# Substitutions in a minibinder against a DUF4325 domain-containing protein

The target is a DUF4325 domain-containing protein from Cyanophyceae.

Target sequence: MNVNVLTSSPAKSSDNNSIAIVIQEAIGKSRGLWEHEGQKIYDLMAPAFKSGKKVILSFEGLENITWSFVTKSVGQLYQWFPEEEIEAKLTLADIPPDQVEFIEEVVETKKAYLQDPEQFKKPMSDEELERLRQKNPGNPWLEMAGIFKDDPLFDDMLAYIEEYRRELDAELEEYDRQLDAEAEGK

Starting binder: GREEALQKIRNYFDKVADKVDDPIDKIIIYKIKEQTIEYANKKKMDAKEIEILLEFVKIPAEKILNQ

Here is the predicted structure of the unmutated complex.
Amino acid sequence: MNVNVLTSSPAKSSDNNSIAIVIQEAIGKSRGLWEHEGQKIYDLMAPAFKSGKKVILSFEGLENITWSFVTKSVGQLYQWFPEEEIEAKLTLADIPPDQVEFIEEVVETKKAYLQDPEQFKKPMSDEELERLRQKNPGNPWLEMAGIFKDDPLFDDMLAYIEEYRRELDAELEEYDRQLDAEAEGK
Amino acid sequence: GREEALQKIRNYFDKVADKVDDPIDKIIIYKIKEQTIEYANKKKMDAKEIEILLEFVKIPAEKILNQ
């Protein structure tokens, strides 16, 4: 990732050529930031980019940083702005050091998707799925991917299917008895 | 028949993937499609049972899409 990343906390200020956005302050909370909150941050950054300003986006004070928040805030810029402009004008600040690689991975994933969406239609391995579970706590699609292992949702379905199968087997057995009786009774 | 029912699963999850924006969600949805088909094969489901399975997996998928 070629975007400027600051691991320390410089004084945040705005001037005529730049704006500073502190995510916690702009959203009003330090946790539970998902797609909707990511869109709100994008909506603050996009006008600044369109007017030719630099943006300092500060992660200061966030208790967690989610995949969908990063995709919808920072990743979305790559859909609408040239990569060179984003890399020249955007600075990500105050990211906890152990979260930098995660944020870079999210952004690079969005960039790879925009470059070649077809590669994202291939299903991942079970091992890749489990690695994603570790990196994406709370992703509802990952929870859905787990339903095939003993989820109560399927208990009623399986009972219905087993009853259907028993009824079908009984019908086939009765039909076979009728055929056997017809052949013998000629 | 059975292949037509499996194709309904594929078509449904391809549409779900088209409705979400995040690339990682798309690739997870394609994995769920694969898992659903593997489950149908593991349980040796016929065409009617596969259509029932599809209606059951739609429930959580539609819940997520409507959040």

All structures and binding effects described here are model predictions, and none was measured experimentally.

## Step 1: Y30D

In the starting design, our first reference, Y30 in the binder's second helix rested against target residues F120 and K121. The prediction flagged Y30D as probably a looser binder. The aspartate made no lasting contact with the target, presumably because a short, charged side chain could not replace a broad aromatic surface.

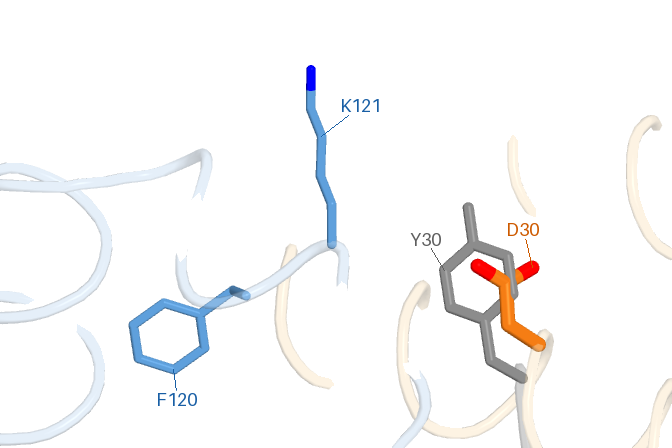
Y30D beside target F120 and K121, with the old side chain in gray, the new one in orange and target residues in blue. Only one of the repeated predictions is pictured each time, with dashes for its possible hydrogen bonds; a bond that most other predictions lack is treated as absent in the text.

## Step 2: Y39T

Farther along that helix, binder Y39 lay against the target's F148, F154 and M157. The Y39T variant was predicted to bind about as well as the reference, which stayed unchanged. Threonine kept only F154, but binder I32 picked up target F148 and binder K43 formed a salt bridge with target E162. These gains may have offset the missing ring.

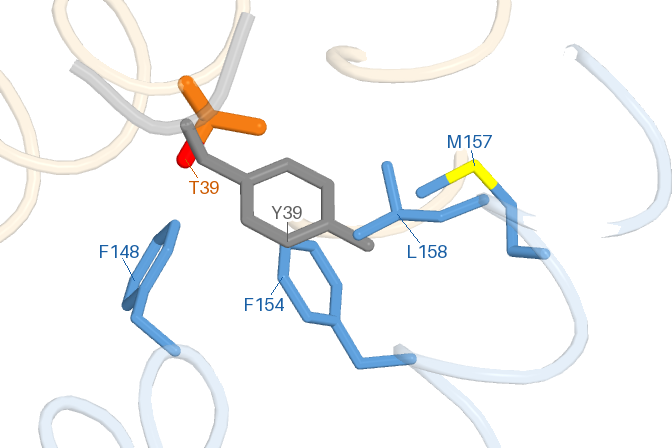
Y39T with target F148, F154, M157 and L158.

## Step 3: Y30T

This substitution put threonine in place of the binder tyrosine that touched target F120 and K121. With Y30T, the binder was expected to hold the target less strongly. Like aspartate, threonine found no steady partner. Since it is uncharged, the shared problem was probably a lack of reach and surface.

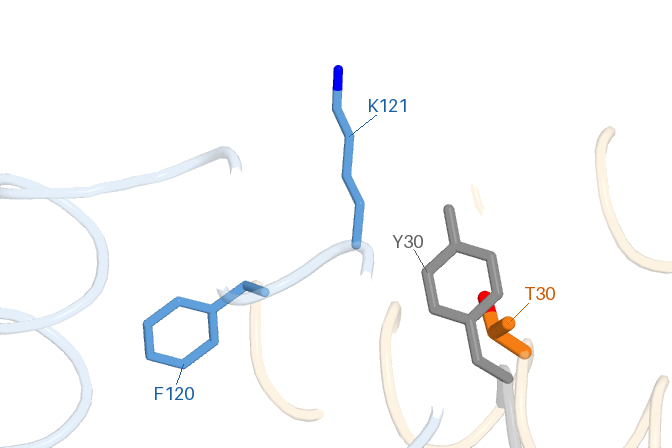
Y30T with target F120 and K121.

## Step 4: D25W

Binder D25, early in the second helix, hydrogen-bonded to target N139 and sat against W141. Once D25W was introduced, the modelled interaction weakened. Tryptophan touched target S68, N139 and W141, but the hydrogen bond vanished, and binder V20 lost contact with W141. Extra bulk seems to have been a poor trade for a well-placed polar group.

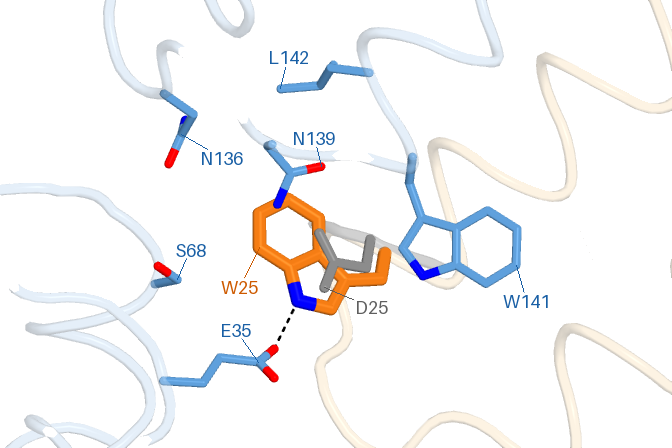
D25W among target residues including S68, N139 and W141.

## Step 5: K31P

Binder K31, midway along the second helix, formed a salt bridge with target D126, hydrogen-bonded to the backbone of M124 and leaned on M124 and L129. K31P was flagged as probably far looser than the reference. Proline kept none of these contacts, and binder D22, P23 and E34 also lost partners. Lacking a backbone NH, proline likely disturbed the helix as well as removing the charge.

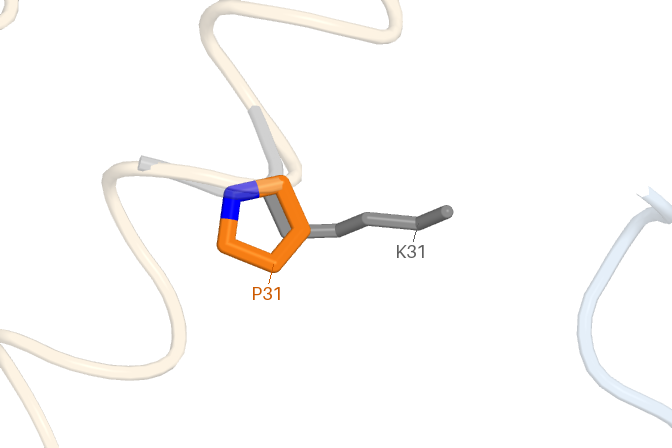
K31P, with the old binder laid onto the new pose and no target residue near enough to draw.

## Step 6: Y30F

Phenylalanine here removed just the hydroxyl from binder Y30, the neighbor of target F120 and K121. The Y30F variant was predicted to bind worse. Its ring touched target Y113 and F120 but no longer K121, while binder P23 lost target K110 and F120. Together with the aspartate and threonine results, this suggested that the position needed the whole tyrosine, although no hydrogen bond was seen to explain the hydroxyl's value.

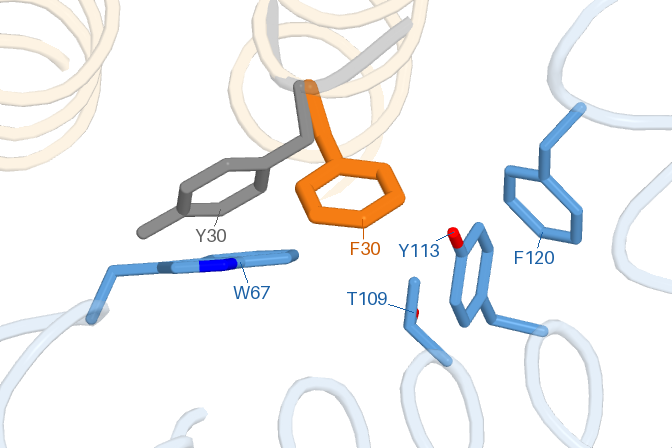
Y30F near target W67, T109, Y113 and F120, with the old binder laid onto the new pose.

## Step 7: I28M

Binder I28, also in the second helix, nestled against the hydrophobic target residues L132, W141 and L142. Given I28M, the binder was expected to bind less strongly. Methionine retained W141 and L142 and exchanged L132 for M124 and L129, while binder I32 came away from target W141. A flexible chain may have fitted this patch less snugly than compact, branched isoleucine.

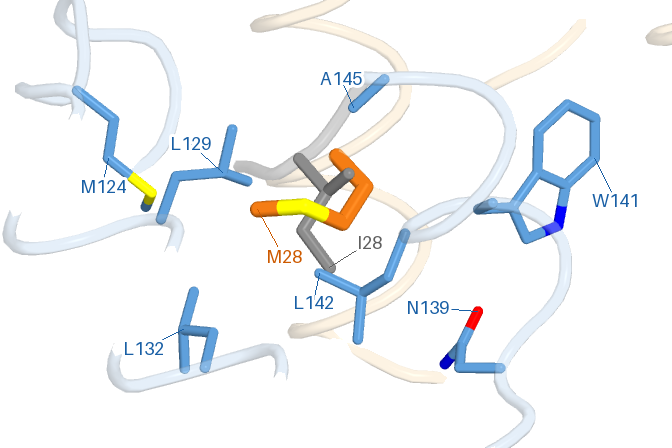
I28M among target residues including M124, L129, L132, W141 and L142.

## Step 8: Y39G

Y39G stripped away the binder side chain that covered target F148, F154 and M157. Once it was made, the computed interaction weakened. Glycine only grazed F154, and binder K43 and D46 lost their hydrogen bonds to target R165 and Y164. Because threonine had been tolerated, the likely cost was having no side chain at all, perhaps compounded by glycine's tendency to loosen helices.

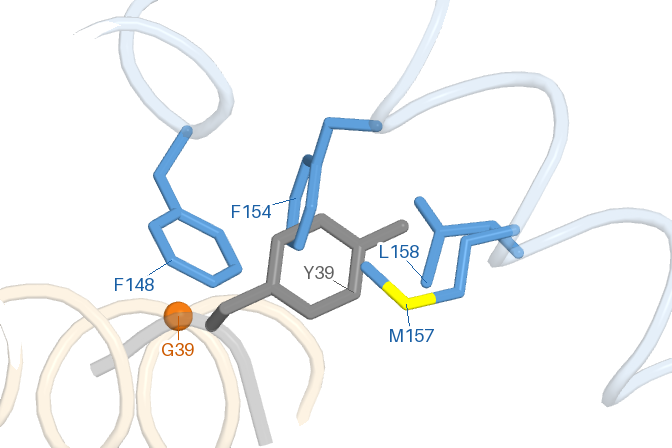
Y39G with target F148, F154, M157 and L158.

## Step 9: E49Q

In the binder's third helix, E49 touched target I161, Y164 and R165 and formed a salt bridge with the arginine. E49Q was flagged as probably tighter, and it became the reference.

Glutamine gave up those partners and settled against target F154. Far away, binder D25 gained a hydrogen bond to target W67, binder I28 reached W67 too, and binder I27 met target P123, though some other packing was lost. This stretch of the target is rich in acidic residues, so removing a negative charge may have let the binder seat more favorably, even at the price of a salt bridge.

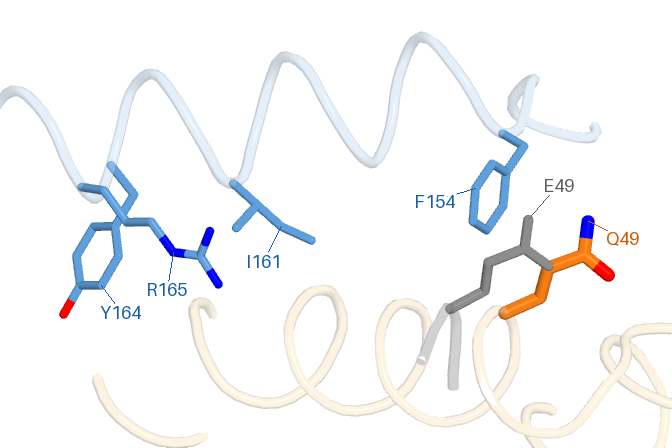
E49Q with target F154, I161, Y164 and R165.

## Step 10: K44G

Binder K44, in the loop between the second and third helices, had no consistent target contact. The K44G variant was predicted to bind worse than the new reference. Glycine made no contact either, yet the distant links from binder D25 and I28 to target W67 disappeared. Local contacts did not explain this, though a floppier loop or the lost positive charge might.

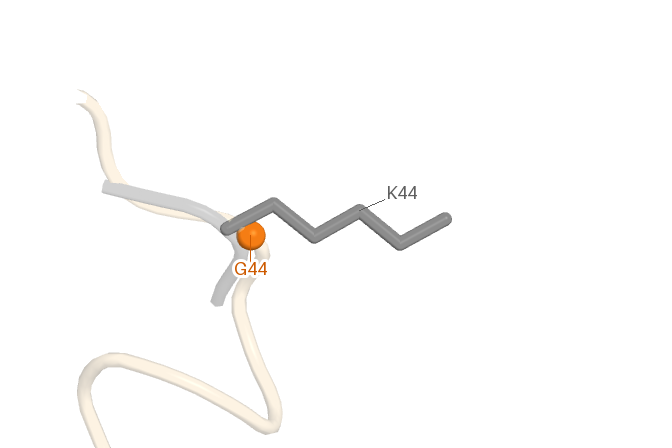
K44G, with no target residue near enough to draw.

## Step 11: E55A

Binder E55, in the third helix, lay against target I161. Edited to carry E55A, the binder was expected to bind less strongly. Alanine still touched I161, but binder D25 and I28 again let go of target W67. The longer side chain may have helped position the binder, although the nearby contacts gave no clear reason.

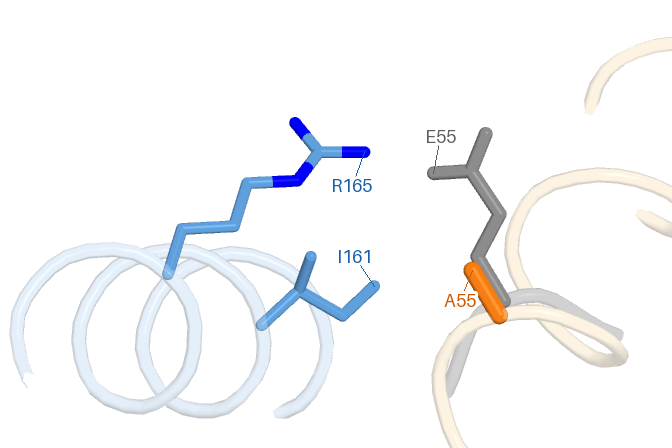
E55A with target I161 and R165.

## Step 12: I32P

Binder I32, in the middle of the second helix, sat against target W141, M144 and A145. Once I32P was introduced, the predicted interaction weakened. Proline kept M144 and A145 but lost W141, and binder D22 lost its hydrogen bonds to target W67 and T71. A distorted helix could account for damage so far from the substitution.

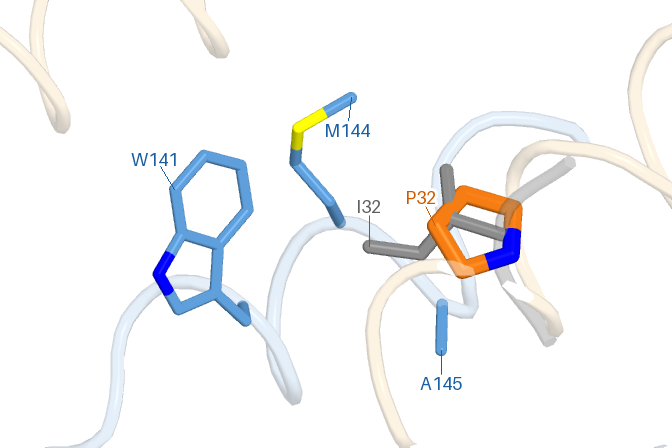
I32P with target W141, M144 and A145.

## Step 13: I24D

Near the start of the second helix, binder I24 contacted target W67, V106 and T109 in the current reference. I24D was flagged as probably much looser. Aspartate left that patch and merely brushed target K135. The salt bridge from binder D21 to target K72 also went, as did the hydrogen bond from binder D22 to W67. A largely nonpolar site probably could not compensate a charge for the water it would have to shed.

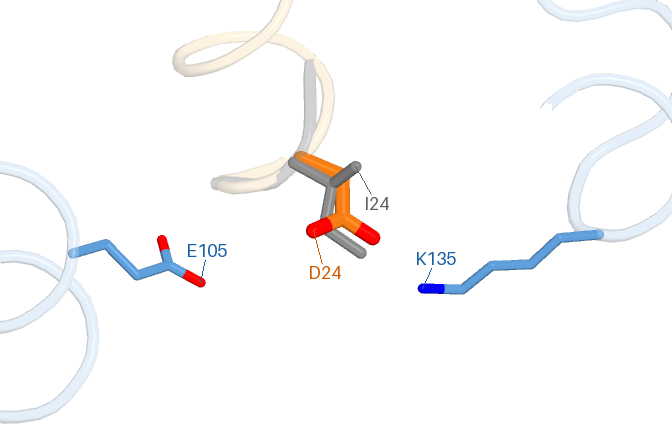
I24D near target E105 and K135, with the old binder laid onto the new pose.

## Step 14: E55D

E55D shortened the binder glutamate next to target I161 while preserving its charge. This variant was predicted to bind worse. Aspartate still touched I161, but binder D25 and I28 lost target W67, and binder I27 lost P123. Since alanine had also fallen short, length may have mattered more than charge, though the contacts again left the cause unclear.

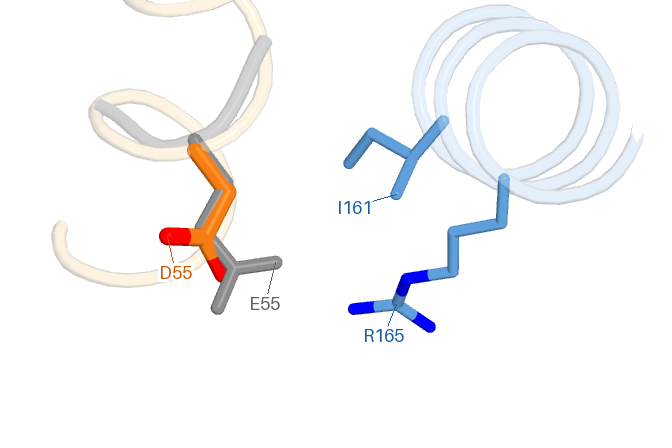
E55D with target I161 and R165.

## Step 15: I28K

In the current reference, binder I28 was surrounded by target W67, M124, W141 and L142. With I28K, the binder was expected to bind far less strongly. Lysine hydrogen-bonded to target N139 and retained W141 and L142, but lost W67 and M124. Methionine had already suggested that shape mattered here, and placing a charge among hydrophobic residues probably added a heavier penalty.

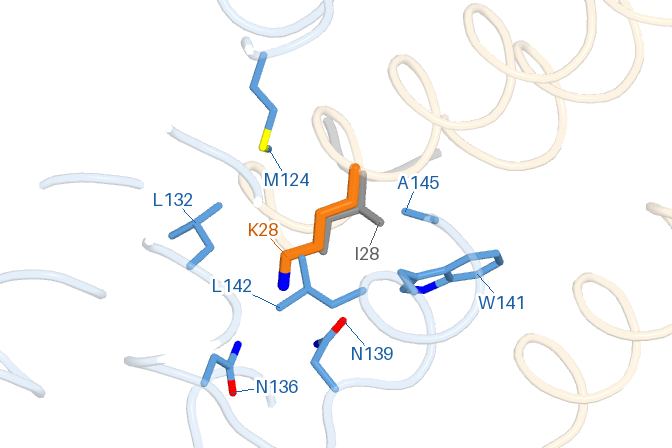
I28K among target residues including M124, N139, W141 and L142.

## Step 16: I29T

Binder I29, the next residue along the helix, rested on target W141. Once I29T was introduced, the modelled interaction weakened. Threonine scarcely reached the tryptophan, and binder D25 lost its hydrogen bond to target W67. Though branched like isoleucine, threonine is smaller and more polar, and likely covered the ring less well.

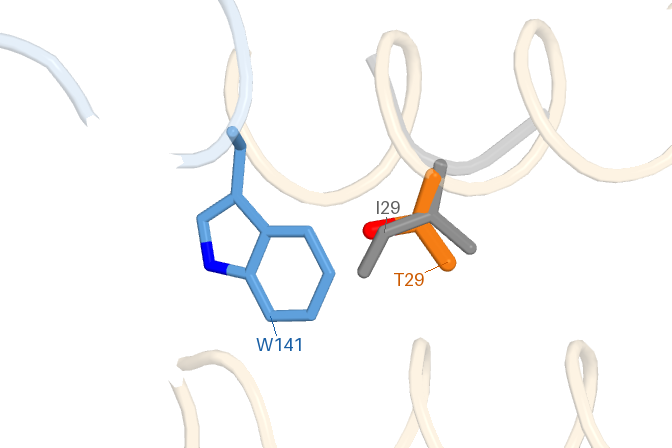
I29T with target W141.

## Step 17: I24V

I24V trimmed one carbon from the binder isoleucine that touched target W67, V106 and T109. It was flagged as probably looser than the reference. Valine kept W67 and picked up L132, but lost V106 and T109. The penalty was milder than for aspartate, suggesting that the site needed both nonpolar character and isoleucine's reach.

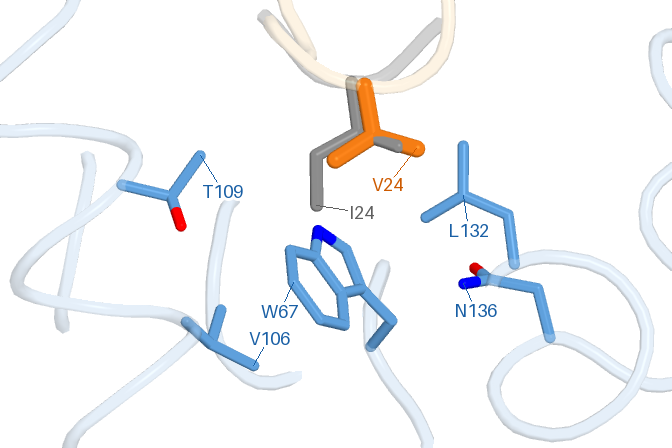
I24V among target residues including W67, V106, T109 and L132.

## Step 18: I27K

Binder I27, in the second helix, lay against target F120, P123 and M124. The I27K variant was predicted to bind better and became the reference.

Lysine kept F120 and M124 and added a salt bridge to target E128. Binder Y30 gained target K122, while binder K31 lost its hydrogen bond to the backbone of M124. Lysine's hydrocarbon stem probably preserved much of the packing while its tip reached an opposite charge, a partner that lysine at position 28 had lacked.

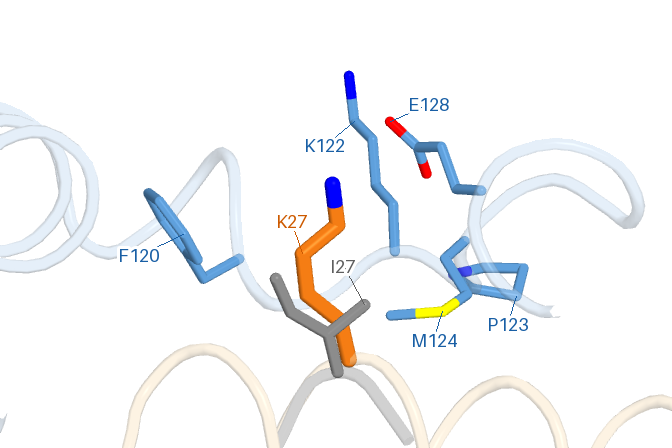
I27K with target F120, K122, P123, M124 and E128.

## The final design

The best design carried E49Q and I27K, and was predicted to bind far better than the starting binder, with a confidently modelled interface.

Final binder: GREEALQKIRNYFDKVADKVDDPIDKKIIYKIKEQTIEYANKKKMDAKQIEILLEFVKIPAEKILNQ

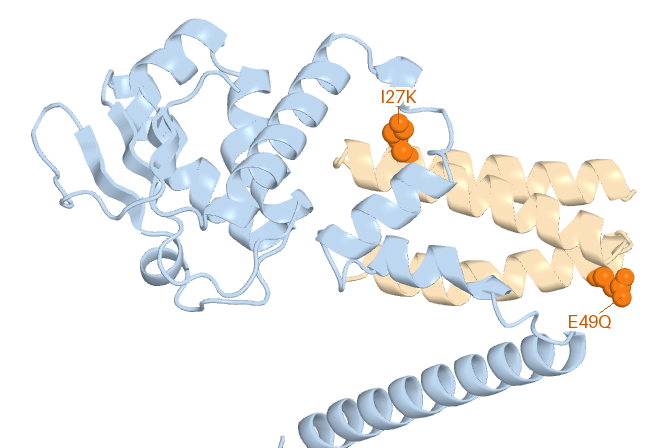
The final complex, with the target in pale blue, the binder in pale orange and the substituted side chains as orange spheres.

## What this target wants from a binder

The predictions favor an intact second helix with a hydrophobic face. Isoleucines at binder positions 24, 28, 29 and 32 covered the target surface around W67, W141, L142 and M144. Smaller, more flexible or charged replacements all lowered predicted binding where tried, with charges at 24 and 28 especially costly. Proline at 31 or 32 is best avoided.

Around that core, the models favor polar groups with nearby partners: binder D25 for target W67 and N139, binder K27 for target E128, and binder K31 for target D126. At binder position 30, beside target F120 and K121, they preferred tyrosine even to phenylalanine. Position 39 accepted tyrosine or threonine, but suffered with glycine.

In the third helix, the predictions favor neutral glutamine at 49, against target F154, and full-length glutamate at 55, beside target I161. Binder F56, I59, A61 and I64 added nonpolar packing but were never varied. Positions off the interface also deserve care, since glycine in place of the binder's loop residue K44 weakened predicted binding without touching the target.